# Reworking a minibinder against an archaeal ArnR1-like winged helix-turn-helix domain

The target is an ArnR1-like winged helix-turn-helix domain-containing protein from Archaea, and the binder is a 64-residue minibinder. Domains of this family commonly bind DNA.

Target sequence: MGRVAVRIRAPFGELLVEGESAEELLELLRGMPPQFMGEVASLISAKLAPPIKLKLQGIVEYTTEGPILVTGKDVTHYEAIGIILYASEGKACAPSKISRLLEASGIKSMVPARLNEMAKKGWVYKPDPAKGEWKLTVQGKRWIEETVIPKLQGE

Starting design: DYYRSYDVVSPSGRRVSVTAYRDPSGDGEPQVRIRLSSLSSAKSEDLLEAVEEAADALARALRR

Predicted structure:
């Protein structure tokens, strides 16, 4: 078993390398390809990504700007906003970012008004009152998972 | 804390462990620890394959 270890922090968490000596660890690190950590991060993201991507298959496509709707079925503006927030994986989003993602999806909406209406239904909230960013509540997340997604994937 | 771990032995005999866990103070993104033990002569390609096998096994276990 190893006596010497090096911890290397990474976006997915950490890589722990163990060996019998510091010289052995240096030889390993010197021999690693420059992209090894990036390839590991990619494998972990692909293999351990949350089930959200599977649930959104056929509904959302991820771009460098974020998730956009690609479904051919009709959605309300509430549903579209809810899906954008759901696909954002717990990150709070400003109304301006939601609006840009909706426009990239072919949808024009009065996003701040819709968010306030959704808040009255208990579907969204602001995690930081000082910021103008919004997230789904637990109730809103259940509504997307149990009502909206099945509607858009089924008939 | 919630976590699961898988060990895989590479074709060169190297043990790779992949652990997924959640930080109890955080807002829910799981973190992953990868442990590589003693690397006397392994090729980097063998390590990537071992990591991929361990990640596959862990993903299947977490999705059930």
């Amino acid at each position: 078993m190893g006596r010497v270890a090096v911890r290397i922090r990474a976006p997915f968490g950490e890589l722990l390398v163990e060996g019998e000596s510091a010289e052995e660890l240096l030889e390993l690190l010197r021999g690693m390809p420059p992209q090894f950590m990036g390839e590991v991060a990619s494998l972990i993201s692909a293999k351990l990504a949350p089930p959200i991507k599977l649930k959104l298959q056929g509904i959302v496509e991820y771009t460098t700007e974020g998730p956009i709707l690609v479904t051919g079925k009709d959605v309300t503006h509430y549903e579209a906003i809810g899906i954008i927030l759901y696909a954002s994986e717990g990150k709070a989003c400003a109304p301006s970012k939601i609006s840009r993602l909706l426009e990239a999806s072919g949808i024009k909406s009065m996003v701040p008004a819709r968010l306030n209406e959704m808040a009255k239904k208990g579907w969204v909230y602001k995690p930081d009152p000082a910021k103008g960013e919004w997230k789904l509540t637990v109730q809103g997340k259940r509504w997307i998972e149990e009502t909206v997604i099945p509607k858009l994937q089924g008939e | 804390d919630y976590y699961r771990s898988y060990d895989v032995v590479s074709p060169s005999g190297r043990r790779v462990s992949v652990t997924a866990y959640r930080d109890p103070s955080g807002d829910g993104e799981p973190q992953v620890r990868i442990r590589l033990s003693s690397l006397s002569s392994a090729k980097s390609e063998d390590l990537l394959e071992a990591v991929e096998e361990a990640a596959d096994a862990l993903a299947r276990a977490l999705r059930r």

Structures and outcomes alike were computed; no measurement has confirmed the direction of any binding change described here.

The modelled site has two halves. In the first, the binder's third strand, residues 32 to 36, ran beside the target strand from Glu14 to Gly19, with hydrogen bonds between the backbones. Binder Ile34 and Leu36 reached apolar target residues there, while Arg33 and Arg35 formed salt bridges with target Glu14 and Glu18. In the second, the binder's first helix crossed the target's helices. Its Leu47 and Leu48 met target Phe36, and its Glu52 and Asp56 formed salt bridges with target Lys47.

Each mutant below was built on the best design so far, called the baseline.

## Arginine 33 to tyrosine, glutamate 52 to arginine

Binder Arg33, on the strand, paired with target Glu14. Binder Glu52, on the helix, lay against target Leu43 and Lys47 and formed a salt bridge with the lysine. The double mutant was predicted to be tolerated, about level with the baseline, which stayed as it was. Tyr33 still touched Glu14, and Arg52 kept Leu43 but lost Lys47. Neither salt bridge seems indispensable, though one mutation could have masked the other.

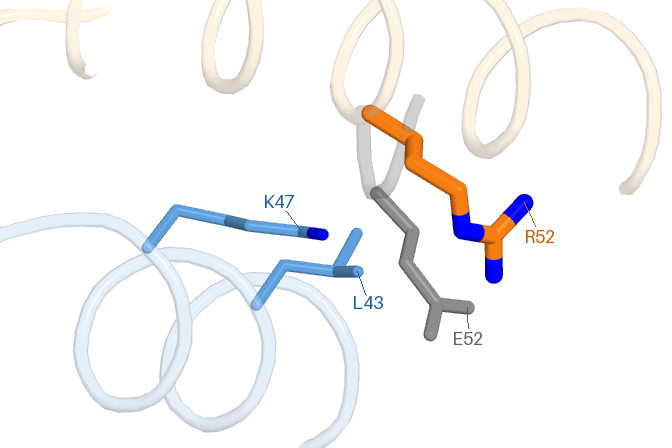
Glutamate 52 to arginine, with target Leu43 and Lys47; the old side chain is gray, the new one orange and the target's residues blue. Dashes in these pictures mark polar contacts in a single prediction; the text follows the consensus of the predictions, so the two can differ.

## Proline 24 to arginine, alanine 55 to leucine

Binder Pro24 sat in a loop away from the target. Ala55, on the helix, touched only the target's Lys47. This mutant came out ahead in the prediction, and both mutations joined the baseline. Leu55 now reached target Leu43 and Ile44, while Arg24 still met nothing. The larger apolar side chain probably helped by covering more of that greasy patch, although the two mutations were not separated.

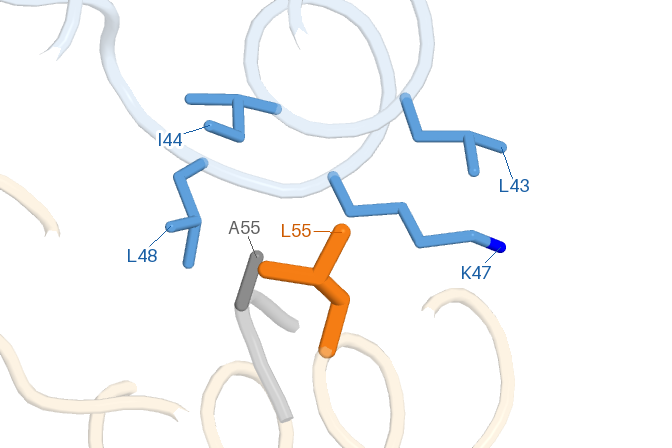
Alanine 55 to leucine, with target Leu43, Ile44, Lys47 and Leu48.

## Tyrosine 21 to histidine, glutamine 31 to leucine, isoleucine 34 to arginine, aspartate 56 to tryptophan

Binder Tyr21 grazed target Gly13 and Glu14, and Gln31 lay on Gly13. Ile34, mid-strand, sat against target Leu15 and Val40 while its backbone bonded to Glu14 and Leu16. Asp56 held a salt bridge with Lys47. Together the four mutations were predicted to be severely damaging, and none was kept. The model could not place this mutant with confidence, so its contacts cannot be read. A charged arginine in the apolar spot of Ile34 is a plausible culprit, but any of the four could have contributed.

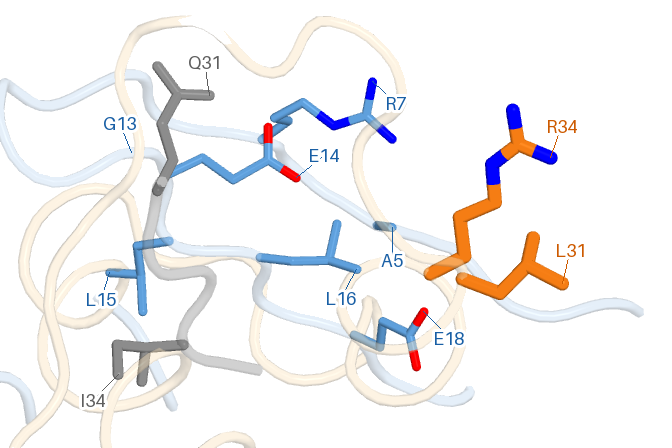
Isoleucine 34 to arginine and glutamine 31 to leucine, laid onto the earlier design's pose, with target Ala5, Arg7, Gly13, Glu14, Leu15, Leu16 and Glu18.

## Glutamate 29 to arginine, leucine 36 to alanine

Binder Glu29, in a loop, touched target Pro51 and Ile52 and lay near the like-charged Glu89. Binder Leu36 covered target Leu15 and Phe36, and its backbone bonded to Leu16 and Glu18. The mutant came out level with the baseline, which did not change. Arg29 lost its contacts, and Ala36 kept only the backbone bonds. Those surviving bonds may explain why the smaller side chain was tolerated.

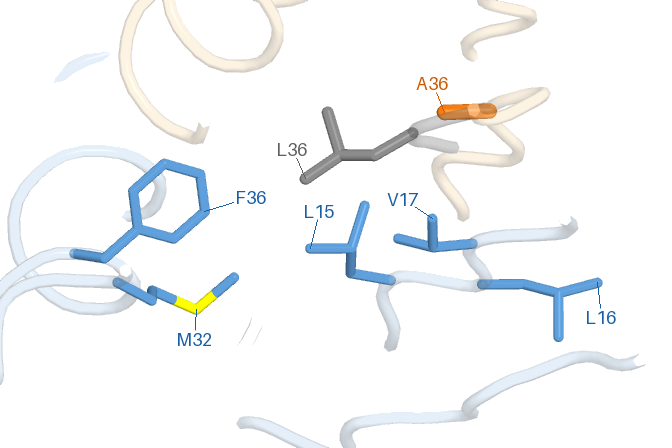
Leucine 36 to alanine, with target Leu15, Leu16, Val17, Met32 and Phe36.

## Serine 10 to threonine, tyrosine 21 to arginine, leucine 62 to isoleucine

Binder Ser10 was clear of the target. Tyr21 grazed Gly13 and Glu14, and Leu62, near the helix end, brushed target Leu48. The triple mutant was predicted to stabilize the complex, and all three mutations were carried forward. Yet Thr10 and Arg21 held no lasting contact, and Ile62 touched Leu48 as lightly as before. Elsewhere, binder Leu55 also came to rest on Leu48. The contacts do not show which mutation helped, or why.

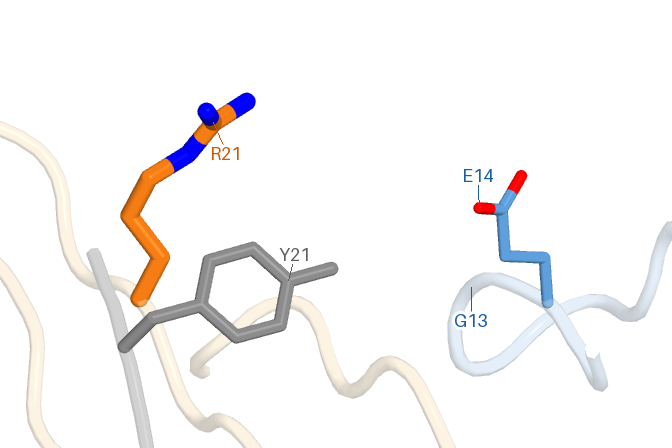
Tyrosine 21 to arginine, with target Gly13 and Glu14.

## Arginine 22 to leucine, valine 51 to isoleucine, glutamate 52 to aspartate, arginine 64 to glutamine

Binder Arg22 and Arg64 touched nothing on the target. Val51, on the helix, lay against target Phe36 and Val40, and Glu52 bridged to Lys47. With all four mutations in place, the design came out ahead, and it became the new baseline. The binder shifted in its pose. Ile51 kept Val40 but not Phe36, and Asp52 paired with both Lys47 and Lys141 while also touching Leu43 and Val138. An acid facing two lysines is a likely source of gain, though the mutations cannot be told apart.

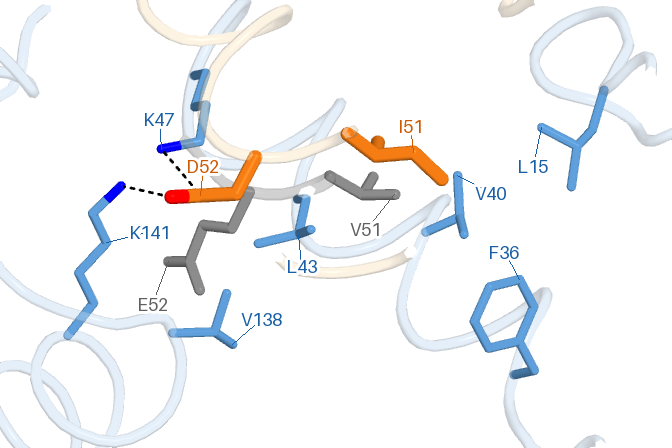
Glutamate 52 to aspartate and valine 51 to isoleucine, the old binder laid onto the new pose, with target Leu15, Phe36, Val40, Leu43, Lys47, Val138 and Lys141.

## Valine 32 to phenylalanine, alanine 59 to glutamine, arginine 60 to aspartate

Binder Val32, on the strand, sat against target Ile44, with backbone bonds to Phe12 and Glu14. Ala59 touched Lys47, and the side chain of Arg60 bonded to the backbone of Glu89. This mutant was predicted to be tolerated, with no clear change, and the baseline stood. Phe32 kept the backbone bonds and added Leu48; Gln59 bonded to Glu89, while Asp60 touched nothing. An aromatic ring probably suits this apolar spot well enough.

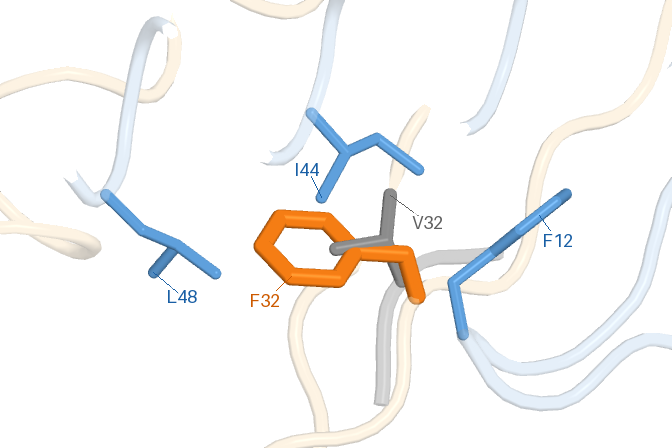
Valine 32 to phenylalanine, with target Phe12, Ile44 and Leu48.

## Valine 32 to leucine, aspartate 52 to arginine, leucine 55 to alanine

Here Val32 changed again, along with two helix residues: Asp52, paired with target Lys47 and Lys141, and Leu55, resting on Leu43, Ile44 and Lys47. The mutant came out behind in the prediction and was set aside. Leu32 actually gained Phe12 and Leu48, but Arg52 kept only Leu43, Ala55 kept only Lys47, and the pose shifted. The losses on the helix probably outweighed the gain on the strand, with no way to divide the blame.

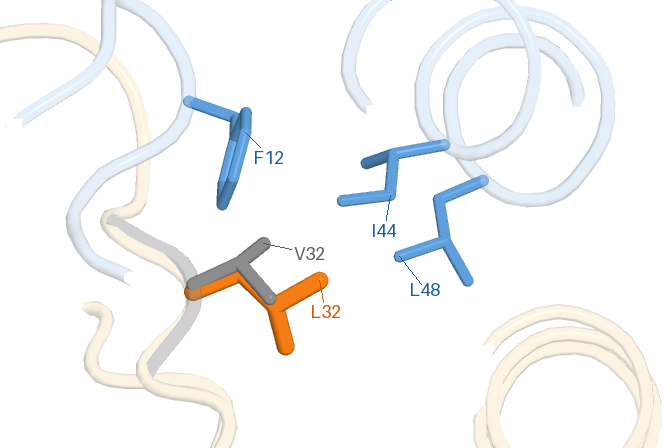
Valine 32 to leucine, the old binder laid onto the new pose, with target Phe12, Ile44 and Leu48.

## Leucine 36 to isoleucine, arginine 63 to lysine

Binder Leu36 lay on target Leu15, and Arg63, near the helix end, formed a salt bridge with Glu89. The pair of mutations left the prediction about where it was, so neither was kept. Ile36 held its backbone bonds and touched Val17 instead of Leu15, whereas Lys63 lost Glu89. One apolar side chain probably replaced another at little cost.

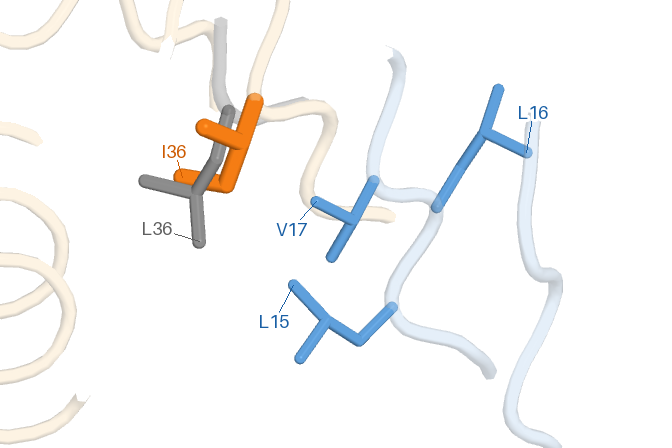
Leucine 36 to isoleucine, with target Leu15, Leu16 and Val17.

## Arginine 35 to asparagine, arginine 63 to glutamate

Binder Arg35 lay over target Leu16 and Glu18 and paired with the glutamate; Arg63 paired with Glu89. Replacing both was predicted to be tolerated, and the baseline remained. Asn35 kept Leu16 only, and Glu63 made no lasting contact. These charge pairs may add little to the predicted binding.

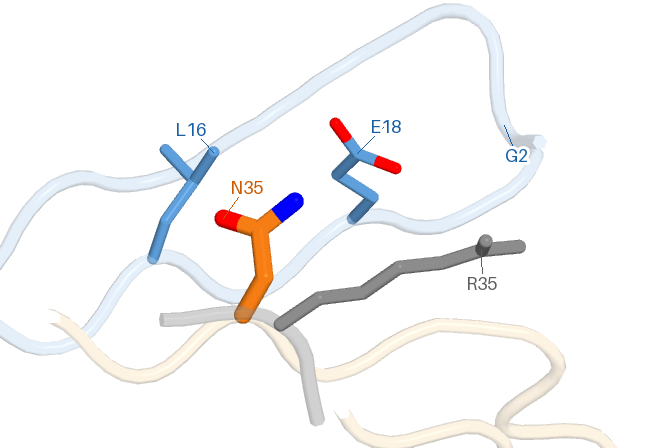
Arginine 35 to asparagine, with target Gly2, Leu16 and Glu18.

## Proline 11 to alanine, aspartate 52 to phenylalanine

Binder Pro11, in a loop, touched target Tyr125 and Thr137. Asp52 held its two lysines, Lys47 and Lys141. The mutant matched the baseline closely and was not adopted. Ala11 lost its contacts, and Phe52 lay on Leu43 and Lys47 in a shifted pose. Apolar contact may have made up for the lost charge pairing.

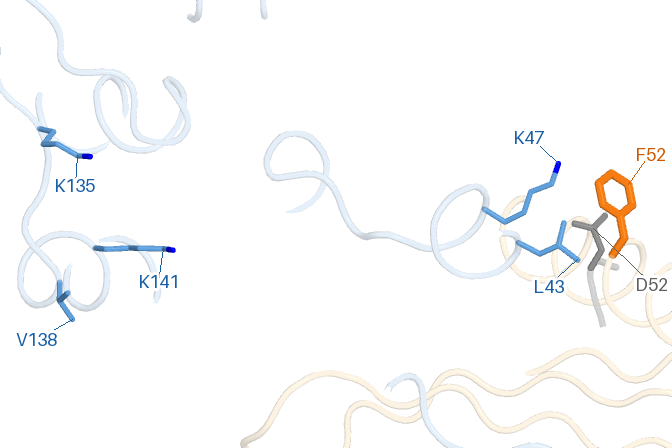
Aspartate 52 to phenylalanine, with target Leu43, Lys47, Lys135, Val138 and Lys141.

## Valine 32 to histidine, leucine 48 to histidine, arginine 60 to isoleucine, arginine 63 to aspartate

Binder Leu48 was central to the helix contact, meeting target Phe36, Glu39, Val40, Leu43 and Val138. Val32 lay on Ile44, while Arg60 and Arg63 both held Glu89. The four mutations together were predicted to destabilize the complex strongly, and all were dropped. His32 kept its backbone bonds and touched Ile44, Leu48 and Pro51, but His48 retained only Glu39 and Leu43. Ile60 and Asp63 lost Glu89. A polar ring in place of Leu48 is the likeliest problem, though it was not tested alone.

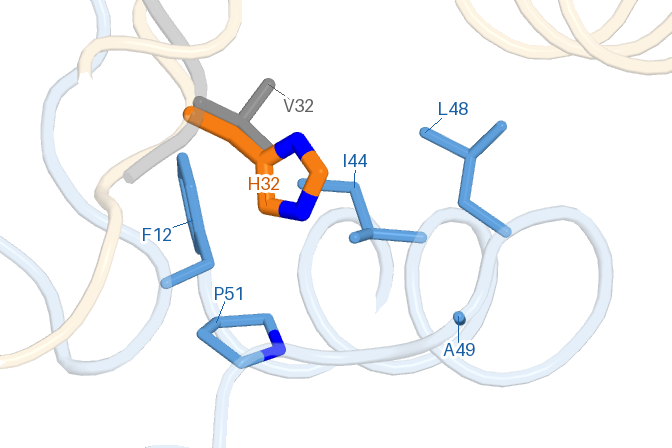
Valine 32 to histidine, the old binder laid onto the new pose, with target Phe12, Ile44, Leu48, Ala49 and Pro51.

## Arginine 60 to lysine, arginine 63 to glutamine

These two binder arginines, at the end of the helix, both reached target Glu89. Changing them together was predicted to be tolerated, and the baseline was retained. Neither Lys60 nor Gln63 made a lasting contact. The links to Glu89 therefore seem dispensable in the model.

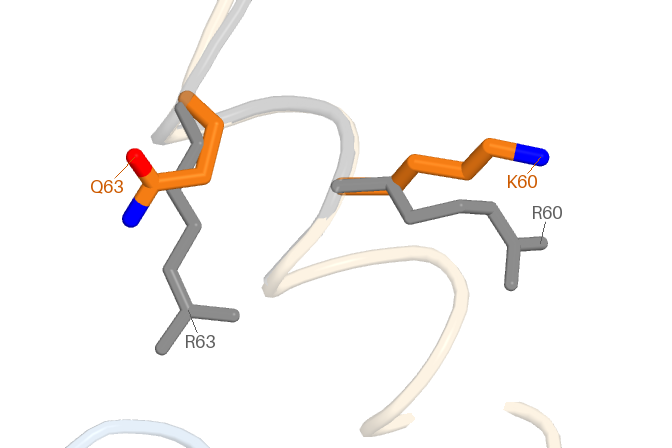
Arginine 63 to glutamine and arginine 60 to lysine, the old binder laid onto the new pose, with no target residue close enough to be drawn.

## Glutamine 31 to isoleucine, leucine 36 to glutamate, glutamate 49 to methionine

Binder Gln31 lay on target Gly13, and Leu36 on Leu15, with backbone bonds to Leu16 and Glu18. Glu49, on the helix, touched Thr137 and Val138. This mutant fell far behind in the prediction and was rejected. Ile31 only skimmed Glu14, Met49 moved to Tyr125, and Glu36 lost its backbone bonds and merely brushed Glu18 and Gly19. Placing a negative charge beside Glu18 probably hurt, but the other two changes may have added to the damage.

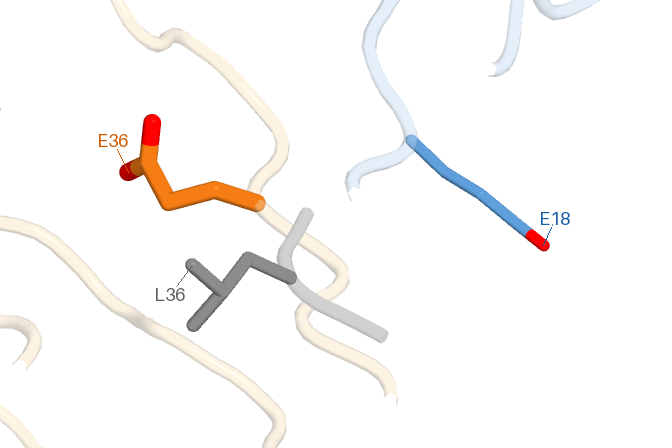
Leucine 36 to glutamate, the old binder laid onto the new pose, with target Glu18.

## Valine 32 to phenylalanine, isoleucine 51 to threonine

Binder Val32 was again on Ile44, and Ile51 rested on target Val40. The double mutant was predicted to be highly damaging, and the baseline held. Phe32 kept its backbone bonds and reached Ile44 and Leu48, while Thr51 made only glancing contact with Leu15, Val40 and Leu43. Since Phe32 had been tolerated in another mutant, suspicion falls on the smaller, more polar threonine.

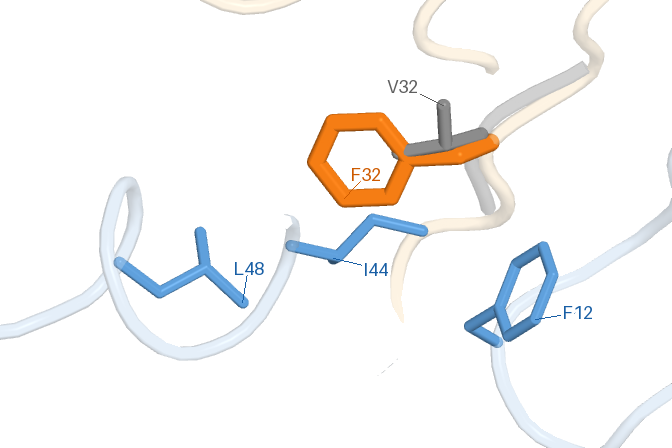
Valine 32 to phenylalanine, with target Phe12, Ile44 and Leu48.

## Aspartate 1 to serine, leucine 58 to tyrosine

Neither binder Asp1, at the chain start, nor Leu58, on the helix, had a lasting contact with the target. The mutant was predicted to be advantageous, and both mutations entered the baseline. Tyr58 now lay against target Leu48, while Ser1 still touched nothing. The new aromatic contact is the likelier source of the gain, though the mutations were made together.

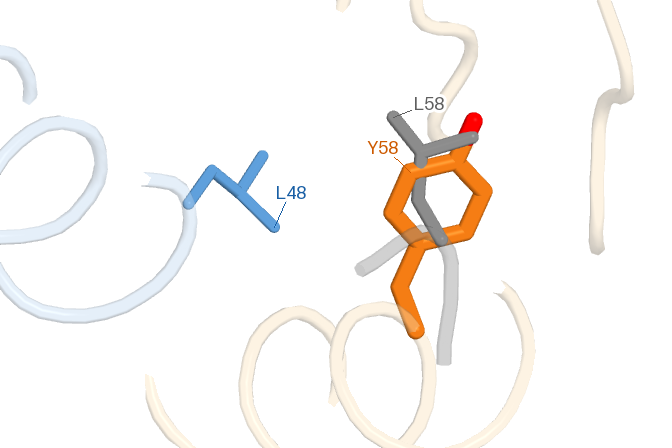
Leucine 58 to tyrosine, with target Leu48.

## The final design

This last mutant was the best of the run, and it came out far ahead of the starting design in the prediction.

Final design: SYYRSYDVVTPSGRRVSVTARLDRSGDGEPQVRIRLSSLSSAKSEDLLEAIDEALDAYARAIRQ

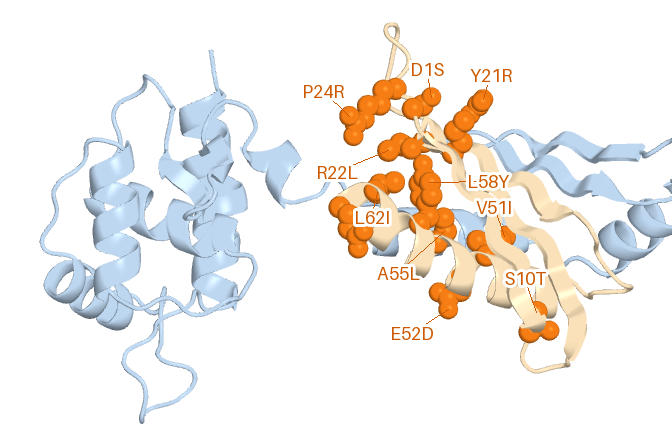
The whole final complex, with the target pale blue, the binder pale orange and the side chains that differ from the start shown as orange spheres.

## What this target wants from a binder

The predictions favor a strand paired with target residues 14 to 18 and an apolar helix face over Phe36, Val40, Leu43, Ile44 and Leu48.

On the strand, position 36 accepted leucine, isoleucine or alanine while the backbone bonds held; the mutant with glutamate there failed badly. Position 34 seems to want an apolar side chain, though arginine was tried only among other changes. Position 32 took valine or phenylalanine; leucine and histidine appeared only in mutants that fell behind, for reasons that may lie elsewhere.

On the helix, the predictions favor leucine at 48 and 55, isoleucine at 51 and probably tyrosine at 58. Histidine at 48 and threonine at 51 are best avoided, although neither was tested alone. Aspartate at 52 suits the nearby lysines, but phenylalanine was tolerated, and arginine gave mixed results in different company.

Charge pairs at the edges look less critical. Positions 33 and 35 each tolerated losing their arginine, and so did 60 and 63 in several mutants. The safer course, by these predictions, is to protect the apolar core and the strand pairing first, and to keep polar or charged side chains out of that core.